# Nanobody swaps against an ArsR/SmtB family transcription factor

The target is an ArsR/SmtB family transcription factor from Actinomycetes.

Target sequence: MHFIAGDWEQRPGVPQSLIRDRLAAIAEPGRFEMCRHLLGEPITTSELAKRMGVSEPQVSRHLKRLRQVGLVTSRREGRMIYHRLHPQLVLSLGSDVLTAIMR

Starting nanobody, numbered sequentially along the chain: DVQLVESGGGLVNPGGSLRLSCAASGRDLSTHVFGWFRQAPGKEREFVVAILYNGPLYDAVSLEGRFTISRDNAKNTVYLQINSLRPEDTAVYYCASVRLDNLILYDDPESYDYWGQGTLVTVSS

Every structure here, and every gain, loss or lack of change, is estimated by computation rather than measured.

## Contacts around target V14, R75 and R76

Q: Binder N54, in CDR2, rests against target V14, while D107, in CDR3, packs and forms a salt bridge with target R75. What do N54F and D107E do together?

A: The predicted effect is strongly negative, and the starting design remains the baseline. No reliable binding arrangement emerges. The bulky ring or the longer acid may fit poorly, but this design cannot separate them.

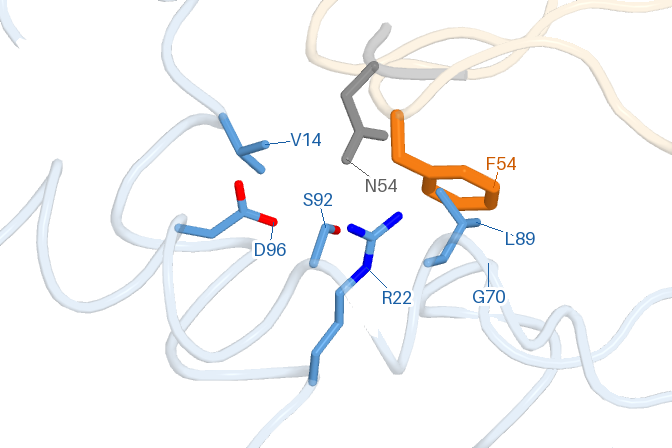
N54F overlaid on the baseline pose near target V14, R22 and L89, with the old side chain gray, the new one orange and target residues blue. The close-ups each come from a single predicted structure, whose polar contacts are dashed; only those that persist from model to model count as bonds in the text.

Q: Binder D107 and D108 form salt bridges with target R75 and R76, respectively. How does a design with D107Y and D108S fare?

A: The modelled interface deteriorates sharply, leaving the nanobody's position uncertain. Removing both acids beside two arginines could be costly, as could fitting in a tyrosine.

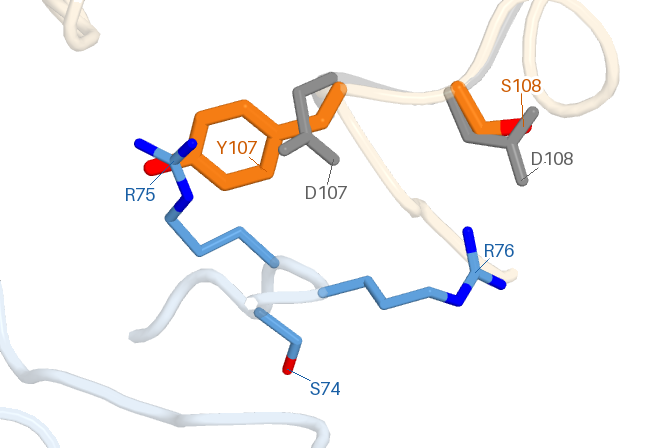
D107Y and D108S overlaid on the baseline pose, with target S74, R75 and R76.

## Packing by CDR2 and CDR3

Q: Binder Y53 lies against target V14 and P15 and hydrogen-bonds to the G13 backbone. L100 packs against target L18, V69 and G70, and D101 against Q68. What follows from Y53K, L100T and D101H?

A: The predicted effect is heavily negative, with no dependable pose. Threonine may cover the nonpolar patch less well than leucine, and lysine brings positive charge to an arginine-rich target. No single swap can be blamed.

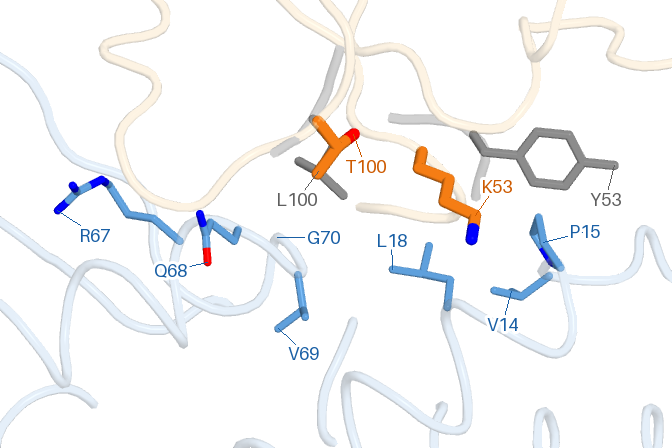
L100T and Y53K overlaid on the baseline pose, with target V14, P15, L18 and V69.

Q: Binder D101 contacts target Q68, and L105 sits against target S74, R75 and I81. What about D101N with L105I?

A: Although both swaps preserve size, the modelled interface deteriorates greatly and the pose becomes unreliable. The lost charge could matter, or isoleucine's branch near the backbone could hinder packing.

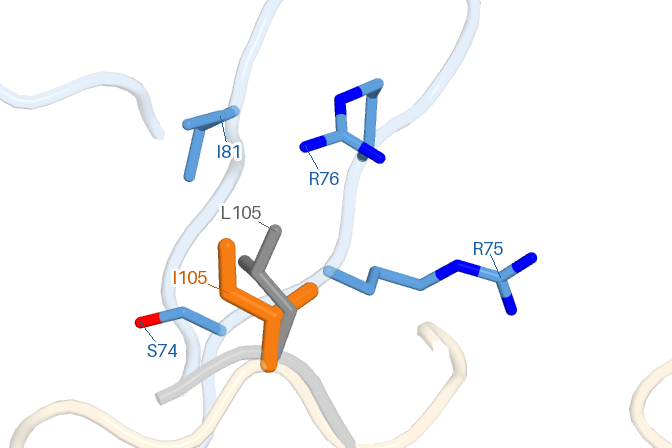
L105I overlaid on the baseline pose, with target S74, R75, R76 and I81.

Q: Binder L52 only grazes target G70 and L89. Y106 lies along target T73, S74 and R75, with a backbone-to-backbone hydrogen bond to S74. What happens with L52G and Y106W?

A: A large negative effect is predicted, and no convincing complex forms. Glycine may loosen CDR2, while tryptophan may be awkward where the two backbones meet.

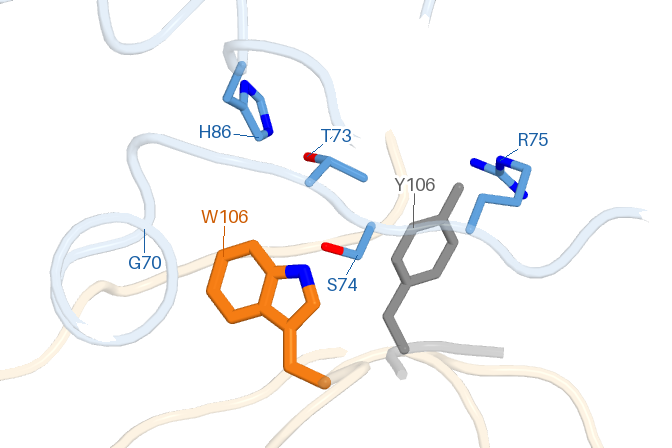
Y106W with target T73, S74, R75 and H86.

Q: What does L52S do alone, replacing the binder leucine that skims target G70 and L89?

A: The modelled interface deteriorates severely, again without a trustworthy pose. Such faint contacts do not explain the result. Leucine may support the shape of the binder's own loop.

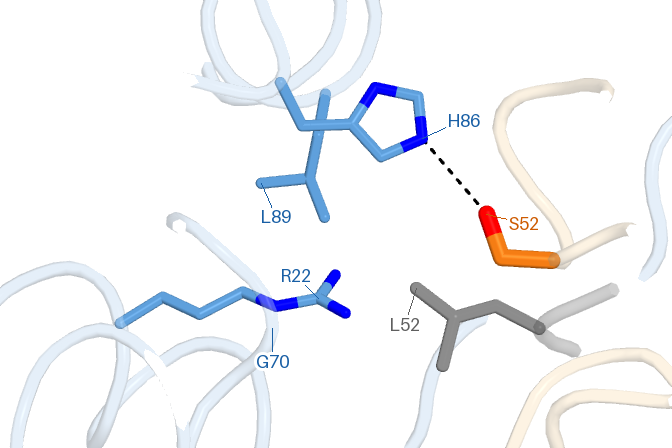
L52S with target R22, G70, H86 and L89.

Q: Binder I104 makes only glancing contact with target R67 and S74. What is the effect of I104L?

A: The predicted effect is negative, though less so than in the preceding designs. The pose is uncertain, and the contacts offer no explanation.

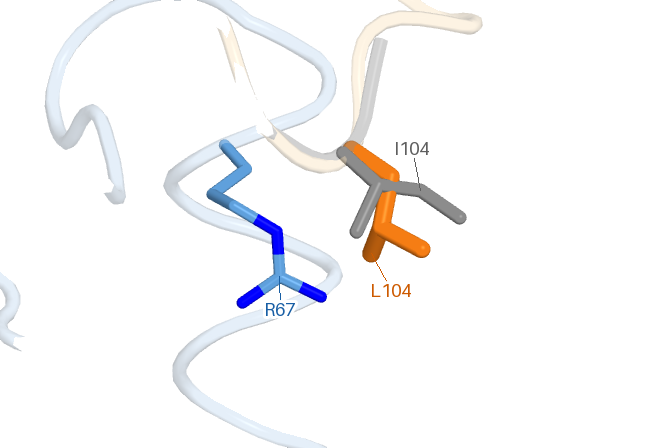
I104L beside target R67.

Q: Binder L100 covers target L18, V69 and G70, while I104 brushes R67 and S74. How do L100S and I104Q fare together?

A: The modelled interface deteriorates by a wide margin, with no settled placement. A small polar serine probably cannot replace leucine's hydrophobic packing, although glutamine's share is unknown.

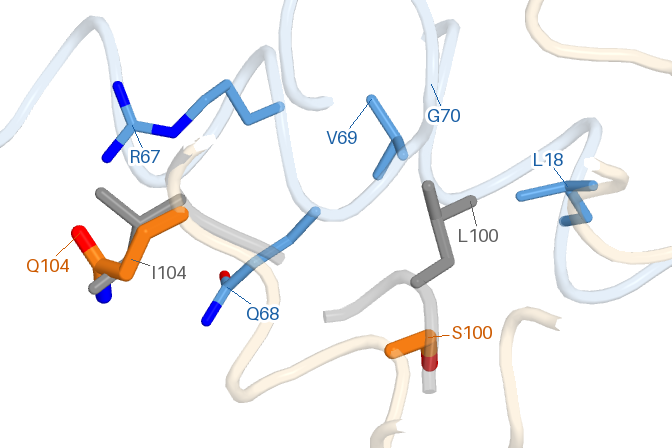
L100S and I104Q with target L18, R67, V69 and G70.

## The CDR2 tip and the CDR3 flank

Q: Binder Y53 touches target G13, V14 and P15, whereas G55 has no lasting target contact. What comes of Y53E and G55V?

A: The predicted effect is positive, and this design becomes the baseline. E53 forms a salt bridge with target R22, and V55 packs against H86, Q88 and L89. Elsewhere, binder T31 meets target P15 and D107 hydrogen-bonds to the R76 backbone, while binder N54 loses V14 and D108 loses its bridge to R76. The new charge pair and added packing plausibly outweigh the losses, though neither swap is tested alone.

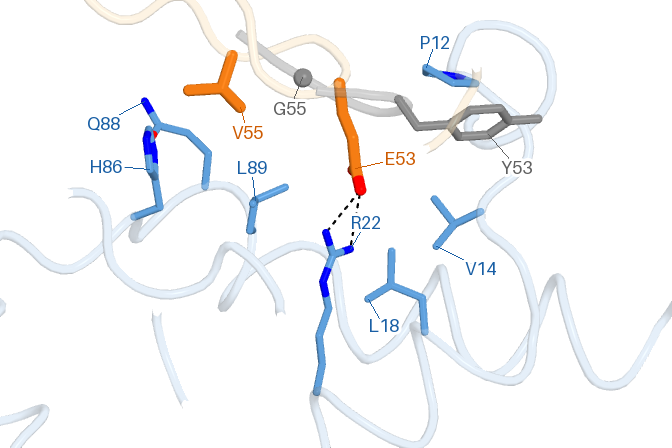
Y53E and G55V with target R22, H86, Q88 and L89.

Q: Binder D107 now packs and forms a salt bridge with target R75, and hydrogen-bonds to the R76 backbone. What does D107E do by itself?

A: The modelled interface deteriorates. E107 keeps the packing and hydrogen bond but loses the salt bridge. With charge unchanged, the extra side-chain length is the likely problem.

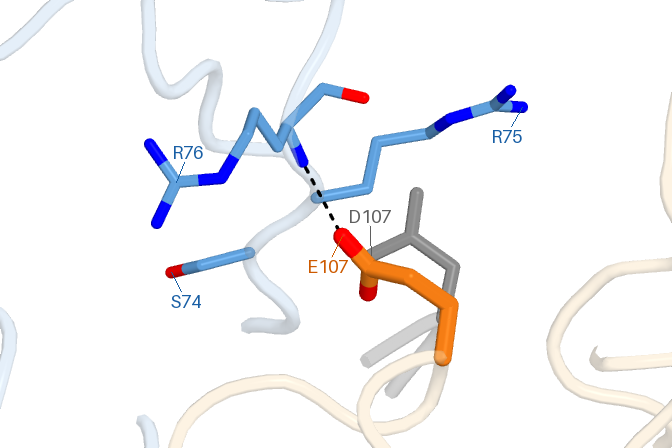
D107E with target S74, R75 and R76.

Q: Binder L100 still packs against target L18, V69 and G70, and I104 lightly touches R67 and S74. What do L100Q and I104M bring?

A: The predicted effect is strongly negative. Q100 trades the packing for a hydrogen bond to the target's V69 backbone, and M104 remains marginal. The nanobody shifts, breaking binder V55's contact with Q88 and D107's hydrogen bond to R76. As with threonine and serine, a polar residue seems a poor substitute for L100, although each came with other swaps.

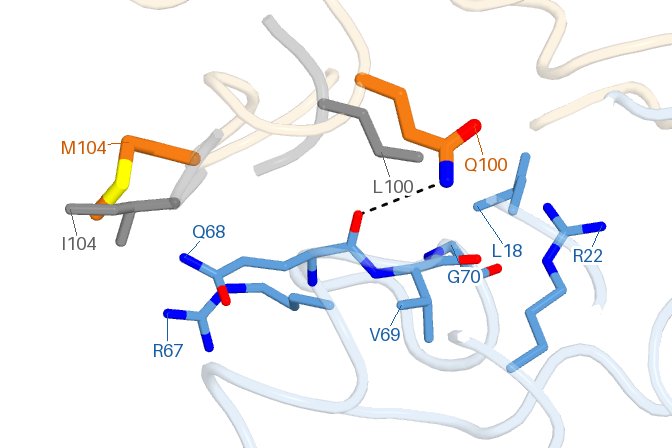
L100Q and I104M with target L18, R67, V69 and G70.

Q: In this baseline, binder L52 grazes target R22, G70, T73 and L89. How does L52V fare?

A: The modelled interface deteriorates drastically, and no reliable pose remains. Valine is hydrophobic too, so leucine's length and shape seem important. Together with glycine and serine, this suggests a structural role that the target contacts do not reveal.

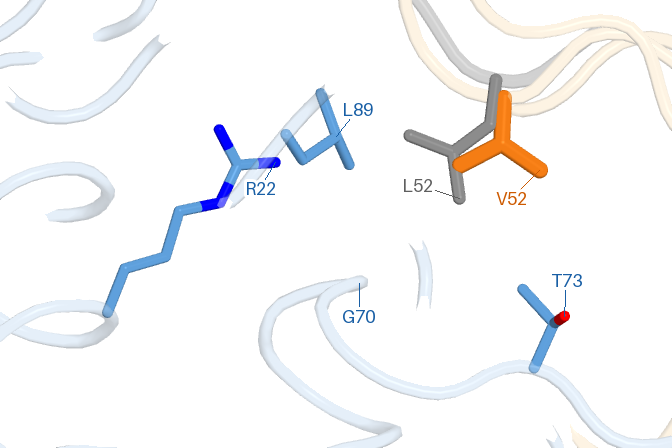
L52V overlaid on the baseline pose, with target R22, G70, T73 and L89.

Q: Binder L105 nestles against target S74, R75 and I81. What happens with L105W?

A: The predicted effect is large and negative. W105 contacts target S74, R76 and I81, but the pose moves. Binder D59 loses a salt bridge to R75, Y106 its backbone bond to S74, and D107 its bond to the R76 backbone. The large ring probably displaces CDR3 from the target strand.

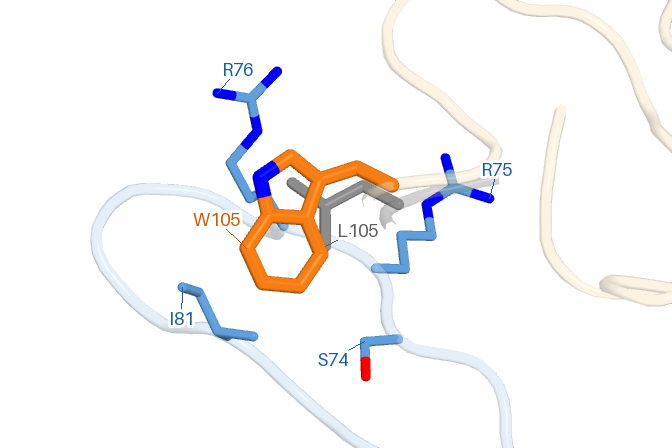
L105W with target S74, R75, R76 and I81.

## Around target R67, R22 and P15

Q: Binder I104 sits at the fringe of target R67 and S74. What does I104E do?

A: The modelled interface improves, and the swap joins the baseline. E104 still makes little direct contact, while binder E53 gains packing with target L89 and L57 loses H86. Attraction to the positive R67 is a plausible reason, and one that leucine, glutamine and methionine could not offer.

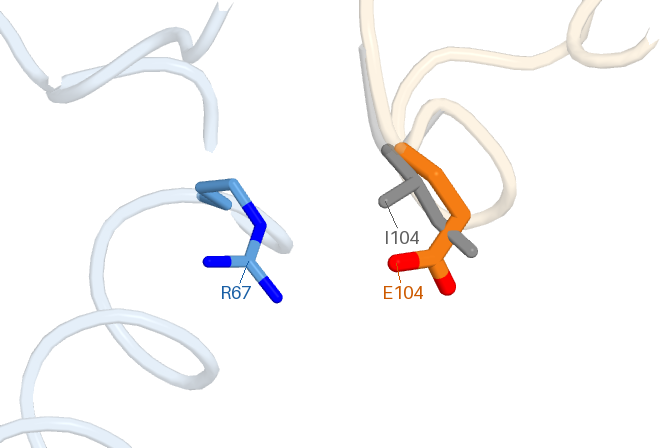
I104E beside target R67.

Q: Binder T31, in CDR1, touches target P15. E53 is now modelled bridging target R11 and R22 and packing against P12 and L89. D107 packs against R75 and bonds to the R76 backbone, with no salt bridge in this model. What follows from T31Y, E53D and D107N?

A: The predicted effect is positive, and all three swaps carry forward. Y31 keeps P15 and adds a hydrogen bond to target S17. D53 retains R22 and L89 but releases R11 and P12, while N107 preserves both earlier contacts. Binder S30 also gains P15, and D101 packs against Q68.

Tyrosine's reach may help, though credit belongs to the set. Asparagine's fit, unlike glutamate's, suggests that size matters more than charge at binder position 107.

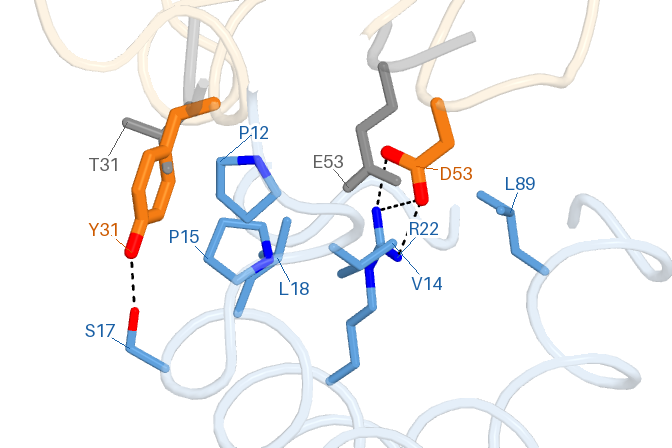
E53D and T31Y with target P15, S17, R22 and L89.

Q: Binder E104 now forms a salt bridge with target R67, and L105 packs against S74, R75, R76 and I81. What do E104Q and L105D do?

A: The modelled interface deteriorates, so the baseline stands. Q104 loses the bridge and only brushes R67 and S74. D105 keeps packing against R76 and I81 and forms a salt bridge with R76, which binder D108 also bridges. These gains apparently cannot offset losing the R67 pairing and the packing against S74 and R75.

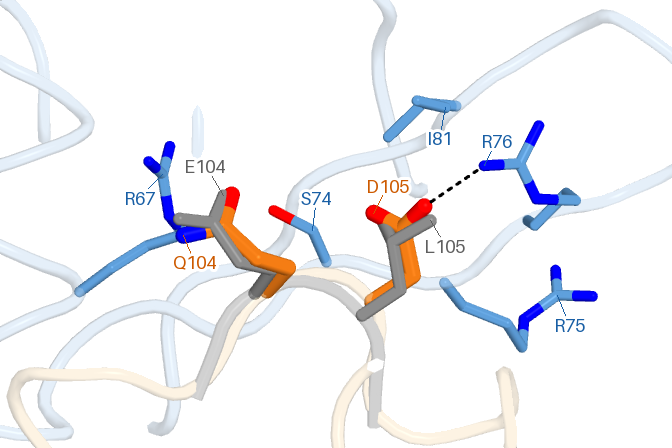
L105D and E104Q with target R67, R75, R76 and I81.

## The whole interface

The best design carries T31Y, Y53D, G55V, I104E and D107N. Its modelled interface is greatly improved over the start and is predicted with confidence.

Final nanobody: DVQLVESGGGLVNPGGSLRLSCAASGRDLSYHVFGWFRQAPGKEREFVVAILDNVPLYDAVSLEGRFTISRDNAKNTVYLQINSLRPEDTAVYYCASVRLDNLELYNDPESYDYWGQGTLVTVSS

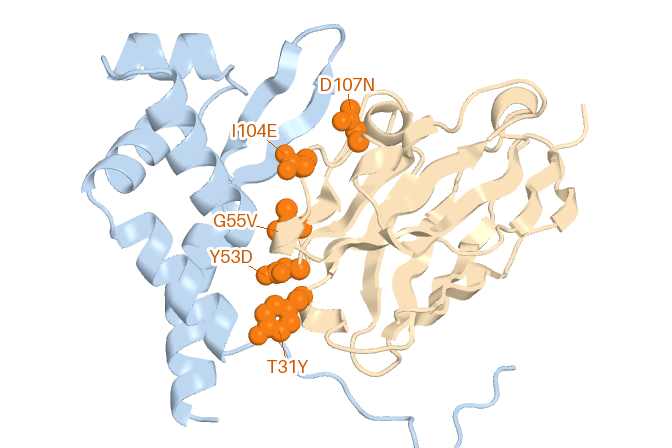
The final complex, with the target pale blue, the binder pale orange and side chains that differ from the start as orange spheres.

Q: What does this target want from a binder?

A: The predictions favor a closely fitted CDR3. Binder L100 covers target L18, V69 and G70, beside D101 on Q68. L105, Y106 and a compact polar residue at 107 follow the target strand from T73 to R76, combining packing with hydrogen bonds to its backbone.

Around this core, they favor acids facing target arginines: binder D53 at R22, D59 at R75 and E104 at R67. Hydrophobic V55 meets target H86, Q88 and L89, L57 meets T73, and Y31 reaches P15 and S17. The support for positions 31, 53 and 55 comes from combined swaps.

The predictions argue against shortening binder L52, enlarging L105 to tryptophan or lengthening residue 107 to glutamate. Designs that make L100 polar also consistently fare poorly, and extra salt bridges do not necessarily repay the contacts they replace.